# Reading the interface between a minibinder and lex-1

A tryptophan on a strand is the landmark of this site on lipooligosaccharide biosynthesis protein lex-1 from Phyllobacteriaceae. The partner is a helical minibinder of 65 residues. All the structures and binding verdicts here come from calculation, and none from experiment.

Target sequence: MRIYFINLDRSPGRLDWFMAQVAGMDVLTVRVPAVDARQLPEHEFERLRRLSSGVNSMSPAEMACLLSHRKAWTLVADGEDDWAFVAEDDIHFSADAASFLRSDRWIPAGVDIVRAETDLAWAELSHKTWGEPAGHELRRLKSAQLGSAGYFVSRRAARRLLDYTERYCEPADVILYSPERGILEELVVLQLMPAFCIQDMWALNATVGGSLTSQIAQDRRHFHRSDPRSARRRGMAKLTHEFWRVGRQLATPFRMAVLATARQSVFKKVSIDLTAQSDTQRAG

Starting binder: MEELIKFFETLPDQDVLDAYFLILNKVTFAKYHDGYRSDEILEIYKATKSVLVKNGVVDEKGEVR

The two are predicted to dock like this:
């Protein structure tokens, strides 16, 4: 197994930082030159726009990111390894990463992708455990997850992802992990818990306990102050009619679907342990 | 909103918590991918969180106690 990491030519500092982290792991590491959105020809943007669903607003950077992952998937699909690790250049590895990166023998049969990163979010997971490699846990991922910065992909799954994205364009994490707009339900995708990598943008939150819930709480205050008209006095007949119409729409299929779905799943926060990080990077 | 809150108030805390985490995932993803935004999802998020805070299951930040 080898690591394929995506790195822009104009980001040599990230290259050096990534290589310093993996130097002691004794794992073959291949740099994948990232597609630079600043240098991508306009006909490529037009081609990708034609393949987009139009539901998500994709930036040039997101389109370039997808193309960069396609370059990595091509190398995996055309290579000789049964499994590879695909990474972006802005991740921190935990101390236990090396044991997973050296061998694919811990990956159960019938698996296509193993997500090894976290954004410190909760995940919807299968009740079935798929394994407990090195004291970690593997469960099938059932929810969309942010980020495409650290995952294992099989040679076959890399081919499937290339075929899928030949005619369909969405952000890379939507492709990998969305049940609605990606391939999550067509593949067997597992979440490794604890994760062993995390993007730099989340890493401070891992050490100080920050969370996305604080940002959503801020959005909640925005909603609370947003509609003084909801306090408007109305005639009883108007209120009764409007209440029944809204209540019926909300009560029937959507909230019952939410409850039914939630009961079929386990919910866990995907953690990472950065406190065990070793400063000694001795050749072993 | 009041009707949603009353609905979730009738349920065991664990059922409300499971719905909260399911919806929290969707709200979180929608913050970074605009095609997933839904006013219904945000209403369920607010209702489940309100019940769980009232019952002492999560704090005001939404973290499990």
């Amino acid at each position: 197994m080898r690591i394929y990491f995506i790195n822009l030519d104009r980001s040599p500092g990230r290259l050096d930082w990534f290589m310093a982290q993996v130097a002691g792991m004794d794992v073959l590491t291949v740099r994948v030159p990232a597609v630079d959105a600043r240098q991508l020809p306009e006909h490529e943007f037009e081609r990708l726009r034609r393949l987009s669903s139009g539901v998500n607003s994709m930036s040039p950077a997101e389109m370039a990111c997808l193309l960069s992952h396609r370059k990595a998937w091509t190398l995996v699909a055309d290579g000789e390894d049964d499994w590879a690790f695909v990474a972006e250049d802005d991740i921190h590895f935990s101390a236990d990463a090396a044991s997973f990166l050296r061998s694919d023998r811990w990956i159960p049969a019938g698996v296509d992708i193993v997500r090894a990163e976290t954004d410190l979010a909760w995940a919807e997971l299968s009740h079935k455990t798929w394994g407990e490699p090195a004291g970690h846990e593997l469960r099938r991922l059932k929810s969309a997850q942010l980020g495409s910065a650290g995952y294992f992909v099989s040679r076959r799954a890399a081919r499937r992802l290339l075929d899928y994205t030949e005619r369909y364009c969405e952000p890379a994490d939507v492709i990998l992990y969305s049940p609605e707009r990606g391939i999550l339900e067509e593949l067997v995708v597992l979440q490794l818990m604890p994760a062993f990598c995390i993007q730099d943008m989340w890493a401070l939150n891992a050490t100080v306990g920050g969370s996305l819930t604080s940002q959503i709480a801020q959005d909640r205050r925005h909603f609370h102050r947003s509609d003084p008209r909801s306090a408007r006095r109305r005639g009883m007949a108007k209120l009764t009619h409007e209440f029944w119409r809204v209540g019926r729409q909300l009560a029937t299929p959507f909230r019952m679907a939410v409850l039914a779905t939630a009961r079929q799943s386990v919910f866990k926060k995907v953690s990472i342990d950065l406190t065990a990080q070793s400063d000694t990077q001795r050749a072993g | 909103m009041e009707e949603l809150i009353k609905f979730f108030e009738t349920l065991p805390d664990q059922d409300v918590l499971d719905a909260y985490f399911l919806i929290l995932n969707k709200v979180t993803f929608a913050k970074y991918h605009d095609g997933y935004r839904s006013d219904e999802i945000l209403e369920i998020y607010k209702a489940t969180k309100s019940v769980l805070v009232k019952n002492g299951v999560v704090d005001e930040k939404g973290e499990v106690r």

That tryptophan is target W122, which joins target F267 in contacting F21 on the binder's second helix. The same helix runs on toward target A144, L146 and V174, and the loop after it lies near target N56 and R181. The binder's first and third helices meet a target helix carrying F254, R255 and L259.

Each design is made from, and compared with, the best one so far, which I call the template.

## The loop and the end of helix 2

G35F is predicted to be strongly beneficial. Binder G35 offers just a backbone hydrogen bond to target N56, whereas the phenylalanine lies against target N56, V174 and R181. The binder shifts, and its Y36 loses contact with target S178 and R181. Covering the valine and the arginine with a ring probably outweighs that loss. This design becomes the template.

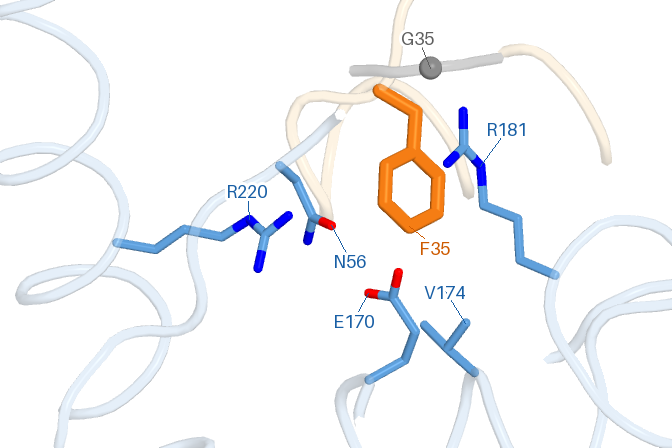
G35F beside target N56, V174 and R181, with the old side chain in gray, the new one in orange and target residues in blue. These views use one predicted model apiece and draw its polar contacts as dashes; a bond that most other predictions lack is treated as absent in the text.

H33Q, at the end of helix 2, is predicted to be very harmful. The histidine rests against target P171 and V174 and hydrogen bonds to target D173. Glutamine keeps none of this and meets target E180 instead, while binder F35 slips off target V174. Glutamine can form hydrogen bonds too, so the missing ingredient may be a flat ring that packs while aiming its polar atoms. H33 stays.

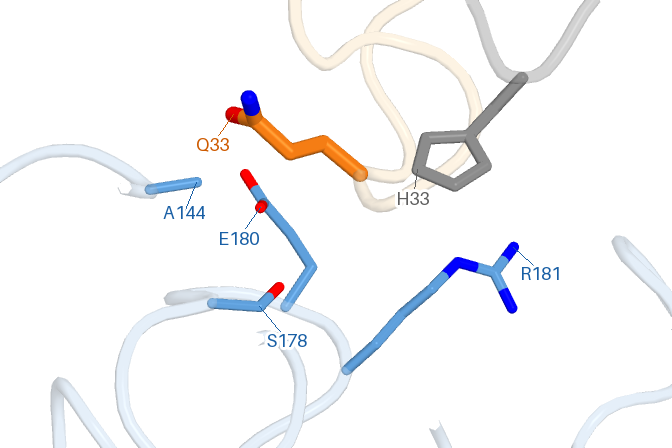
H33Q with target A144, S178, E180 and R181.

Next door, Y32I is predicted to be deleterious. Both side chains touch target L146, so the contacts alone do not explain the difference. The pose moves, and a β-branched residue may suit this helical position less well. The template keeps Y32.

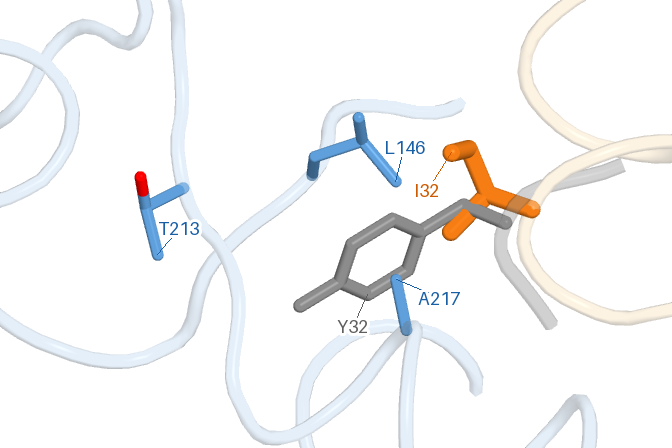
Y32I near target L146, T213 and A217.

Combining L11M with F35Q is predicted to be strongly deleterious. Binder L11 sits against target L259, but methionine only grazes it and R255. Glutamine at binder position 35 retains target N56 while giving up V174 and R181, and binder F7 comes away from target M256 and L259. Nonpolar packing thins in separate regions, so either change could be responsible. Neither is kept.

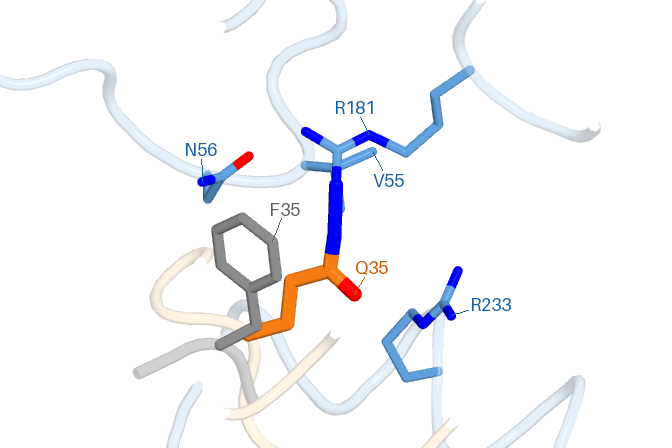
F35Q among target V55, N56, R181 and R233.

## Along the face of helix 2

The design with D18S and F29M is predicted to be harmful. Serine preserves the aspartate's contact with target F267 and adds A262. Methionine still reaches target A144, Q145 and L146, but lacks the phenylalanine's contacts with V174 and S178. Binder Y36 gains hydrogen bonds to target S178 and E180 without rescuing the design. My guess is that a slim, flexible chain covers this patch less well than a ring, though the changes are not separated. The template stands.

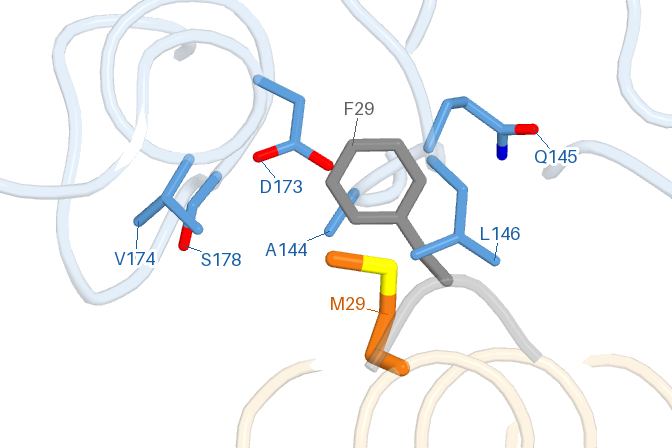
F29M against target A144, Q145, L146, V174 and S178.

F7W together with N25Y is predicted to be severely harmful. No reliable bound arrangement emerges, leaving only the old contacts to reason from. Binder F7 nestles against target R255, M256 and L259, and binder N25 hydrogen bonds to target S143. Both replacements are bulkier, so crowding at either spot is plausible. Both are dropped.

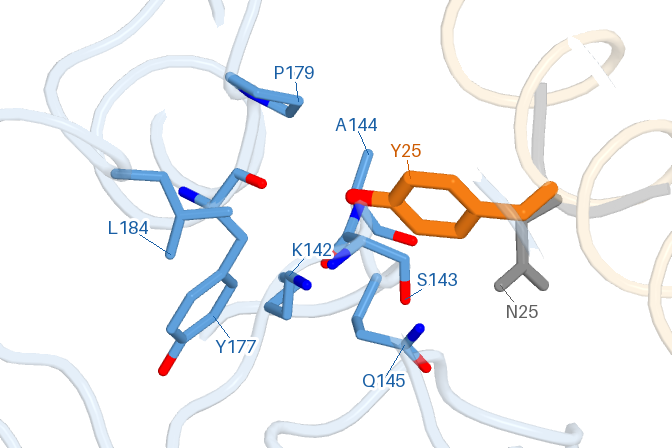
N25Y with target S143, A144, Q145 and Y177.

Pairing F21L with F35A is predicted to be helpful. Leucine contacts target W122 and F267, as the phenylalanine does in the template. Alanine gives up the ring's packing on target N56 and V174 and only brushes R181. The contacts offer no clear reason for a gain. Leucine may seat more comfortably beside the target's aromatic rings, but this pair cannot assign credit. The new template carries L21 and A35.

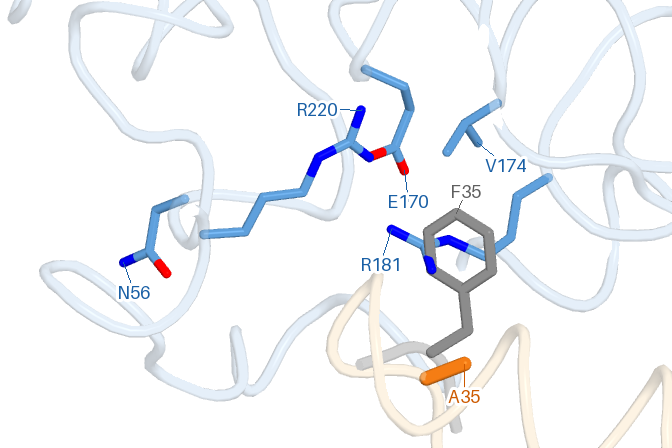
F35A near target N56, V174 and R181.

For I23E plus E40N, the result is predicted to be highly deleterious. In the template, binder I23 touches target V258, while binder E40 forms a salt bridge with target R248 and lies against F254. The variant cannot be placed on the target with any certainty. Putting a carboxylate beside a valine could be costly, as could removing an arginine's charge partner. Neither change goes forward.

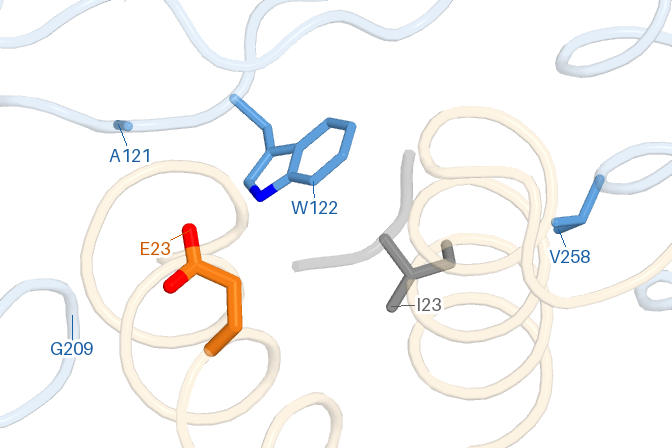
I23E with target A121, W122, G209 and V258.

D15P with N25D is predicted to be very harmful, and its modelled placement is too uncertain to interpret. Binder D15 has only a glancing contact with target L259, but proline could disturb the backbone of helix 2. In this template binder N25 hydrogen bonds to the backbone of target A144. If it acts as the donor, aspartate cannot replace it. The template is unchanged.

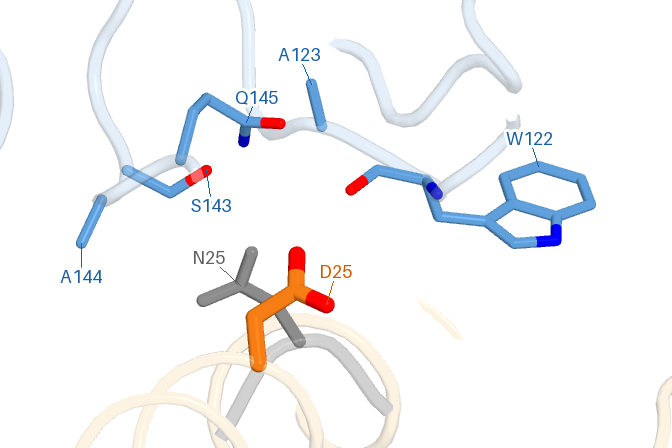
N25D beside target W122, S143, A144 and Q145.

On its own, D18N is predicted to be neutral. Acid and amide both rest against target F267, suggesting that this contact has no need of a charge. New contacts elsewhere, including a salt bridge from binder D15 to target R263, bring no clear advantage. D18 remains.

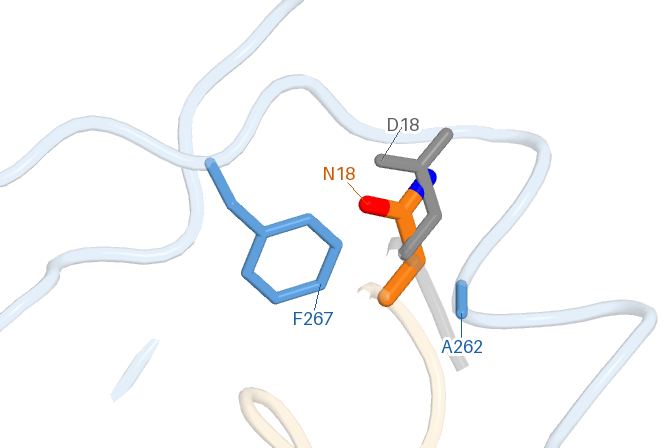
D18N next to target A262 and F267.

A design carrying L22S and Y36R is predicted to be strongly deleterious. Binder L22 spans target V258, T261, A262 and F267, of which serine reaches only F267. Binder Y36 has no stable partner in the template, and arginine merely skims target V55. Helix 1 also moves, taking binder L4 and F7 off target R255. Uncovering the leucine's largely nonpolar patch seems the likelier cause, although Y36R may contribute. Both are set aside.

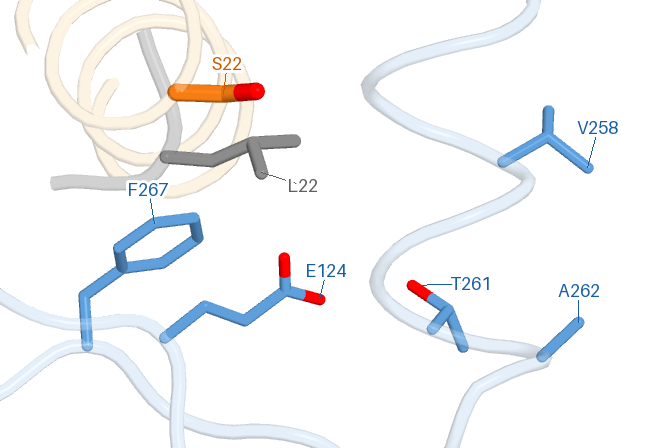
L22S facing target V258, T261, A262 and F267.

## The loops and the flanking helices

A35D and E63L together are predicted to be harmless, with no real gain. Where alanine hardly reaches target R181, aspartate packs against it and forms a salt bridge. In the binder's tail, E63 has no lasting contact and leucine just grazes target G209. The cost of stripping water from the charges may cancel the benefit of the salt bridge. The template keeps A35 and E63.

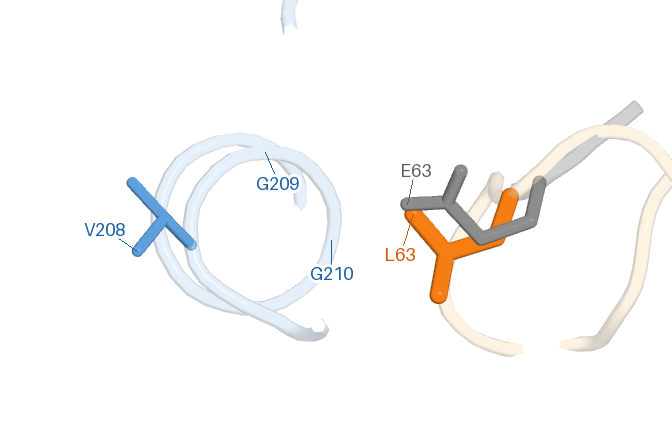
E63L near target V208, G209 and G210.

F7Y combined with I44K is predicted to be severely deleterious. The binder adopts a different pose, in which its residue 7 trades target R255, M256 and L259 for P253 and F254. Binder residue 44 leaves target F254 and R255 for faint contact with L250 and A251. Both changes add polarity against a mostly greasy stretch of the target, which may explain the displacement. Neither is retained.

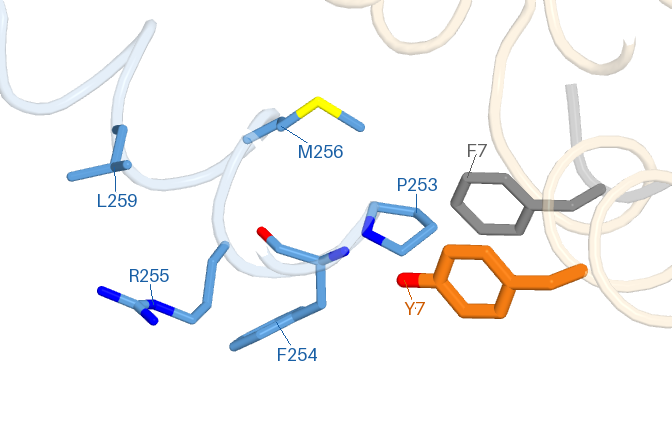
F7Y with target P253, F254, R255, M256 and L259.

Making both D15V and D34S is predicted to be very harmful. The aspartates touch the target only lightly, binder D15 at L259 and binder D34 at R181 and D227. The variant binds in another orientation in the model, with valine grazing target A257 and serine target N56. Such slight contacts do not account for so large an effect, though lost charge or altered backbone preferences might. Both aspartates stay.

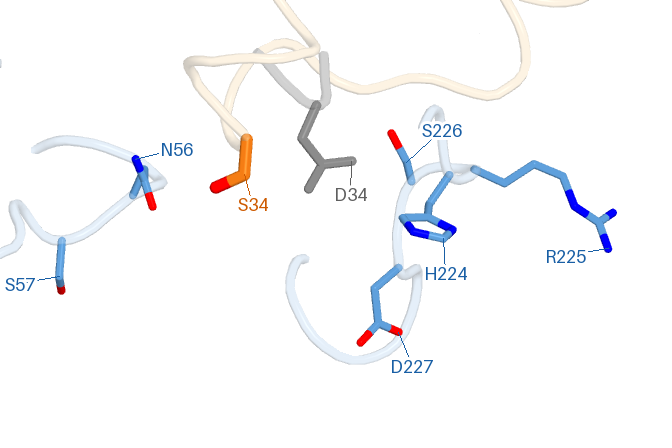
D34S among target N56, S57, R225 and D227.

The single change R37Y is predicted to be neutral. Neither side chain holds a consistent contact with the target, which fits a tolerant loop position. The pose shifts and binder F29 regains target Q145, but the template stays as it is.

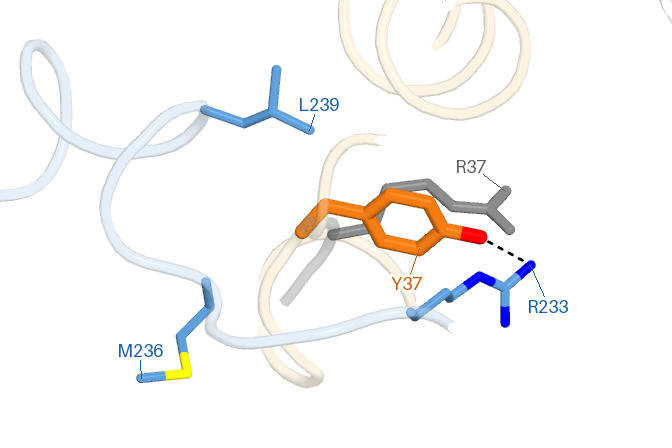
R37Y with target R233, M236 and L239.

L22Y alongside I44A is predicted to be deleterious. Tyrosine keeps target F267 and picks up M256, but loses the leucine's contacts with V258, T261 and A262. Alanine falls short of target F254 and R255, which the isoleucine reaches. One side chain may be too large and the other too small, and their effects cannot be told apart here. Neither is adopted.

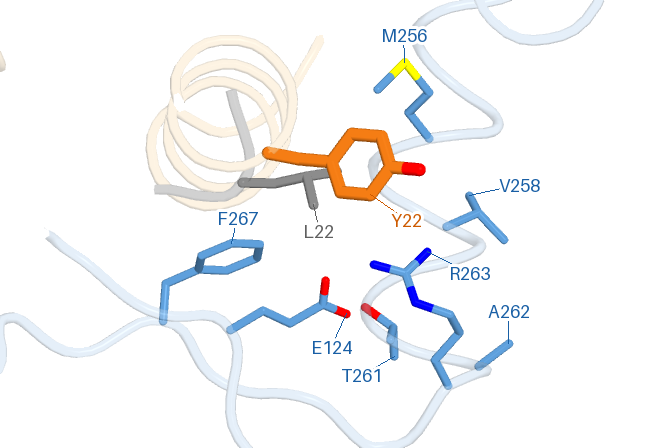
L22Y beside target M256, V258, T261, A262 and F267.

A35F with R37Y is predicted to be beneficial. Phenylalanine turns alanine's faint touch on target R181 into packing against both V174 and R181, while the tyrosine only brushes target F223. As the pose adjusts, binder V27 meets target A217 and binder T28 hydrogen bonds to the backbone of target T213. Since R37Y alone is predicted to be neutral on the same template, the gain points to F35, at least in the presence of Y37. Both changes are carried forward.

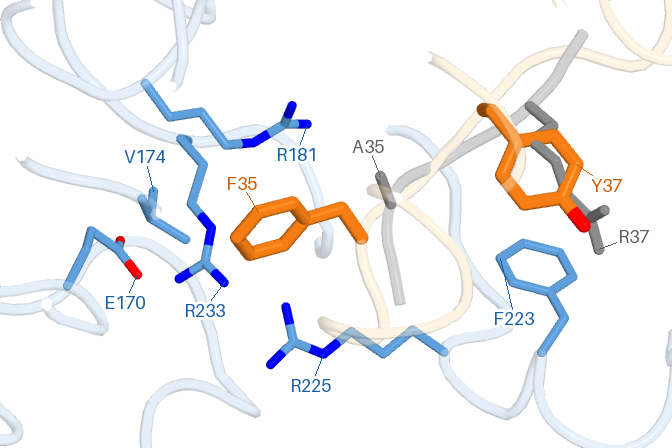
A35F and R37Y with target V174, R181, F223 and R225.

## The whole interface

The best design overall is this last template: MEELIKFFETLPDQDVLDAYLLILNKVTFAKYHDFYYSDEILEIYKATKSVLVKNGVVDEKGEVR

It differs from the start by F21L, G35F and R37Y, a combination predicted to be strongly beneficial, and its interface is modelled with confidence. The return of F35 also suggests that the earlier F21L and F35A pair gains through the leucine and despite the alanine, although F21L is never tried alone.

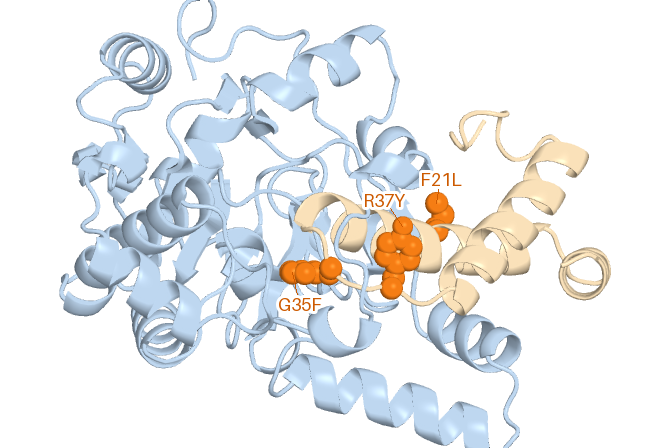
The final complex, with the target in pale blue, the binder in pale orange and the side chains that differ from the start as orange spheres.

## What the lex-1 surface asks of a binder

The predictions favor a well-fitted, mostly nonpolar face on binder helix 2. That means leucine at position 21 against target W122 and F267, and leucine at 22 across target V258, T261, A262 and F267, with binder I23 alongside. Farther along they favor rings: binder F29 over target A144, L146 and V174, binder Y32 on target L146, and binder H33 packing on target P171 while hydrogen bonding to D173. In the binder's loop, the best-supported choice is phenylalanine at 35, covering target V174 and R181.

On the flanking helices, the favored designs keep binder F7 and I44 against the target stretch from F254 to L259. They also keep binder N25 for the backbone of target A144, binder E40 for target R248, and the binder's aspartates at 15 and 34, the latter pairing with target R225 in the final model. Evidence for these positions, as for 21, 22, 23 and 29, comes from paired changes and is less certain. Binder position 18 tolerates asparagine, and 37 takes arginine or tyrosine.

The predictions argue against polar or charged replacements on the nonpolar patches, against extra bulk at binder positions 7, 22 and 25, and against giving up the rings at 29, 32 and 33.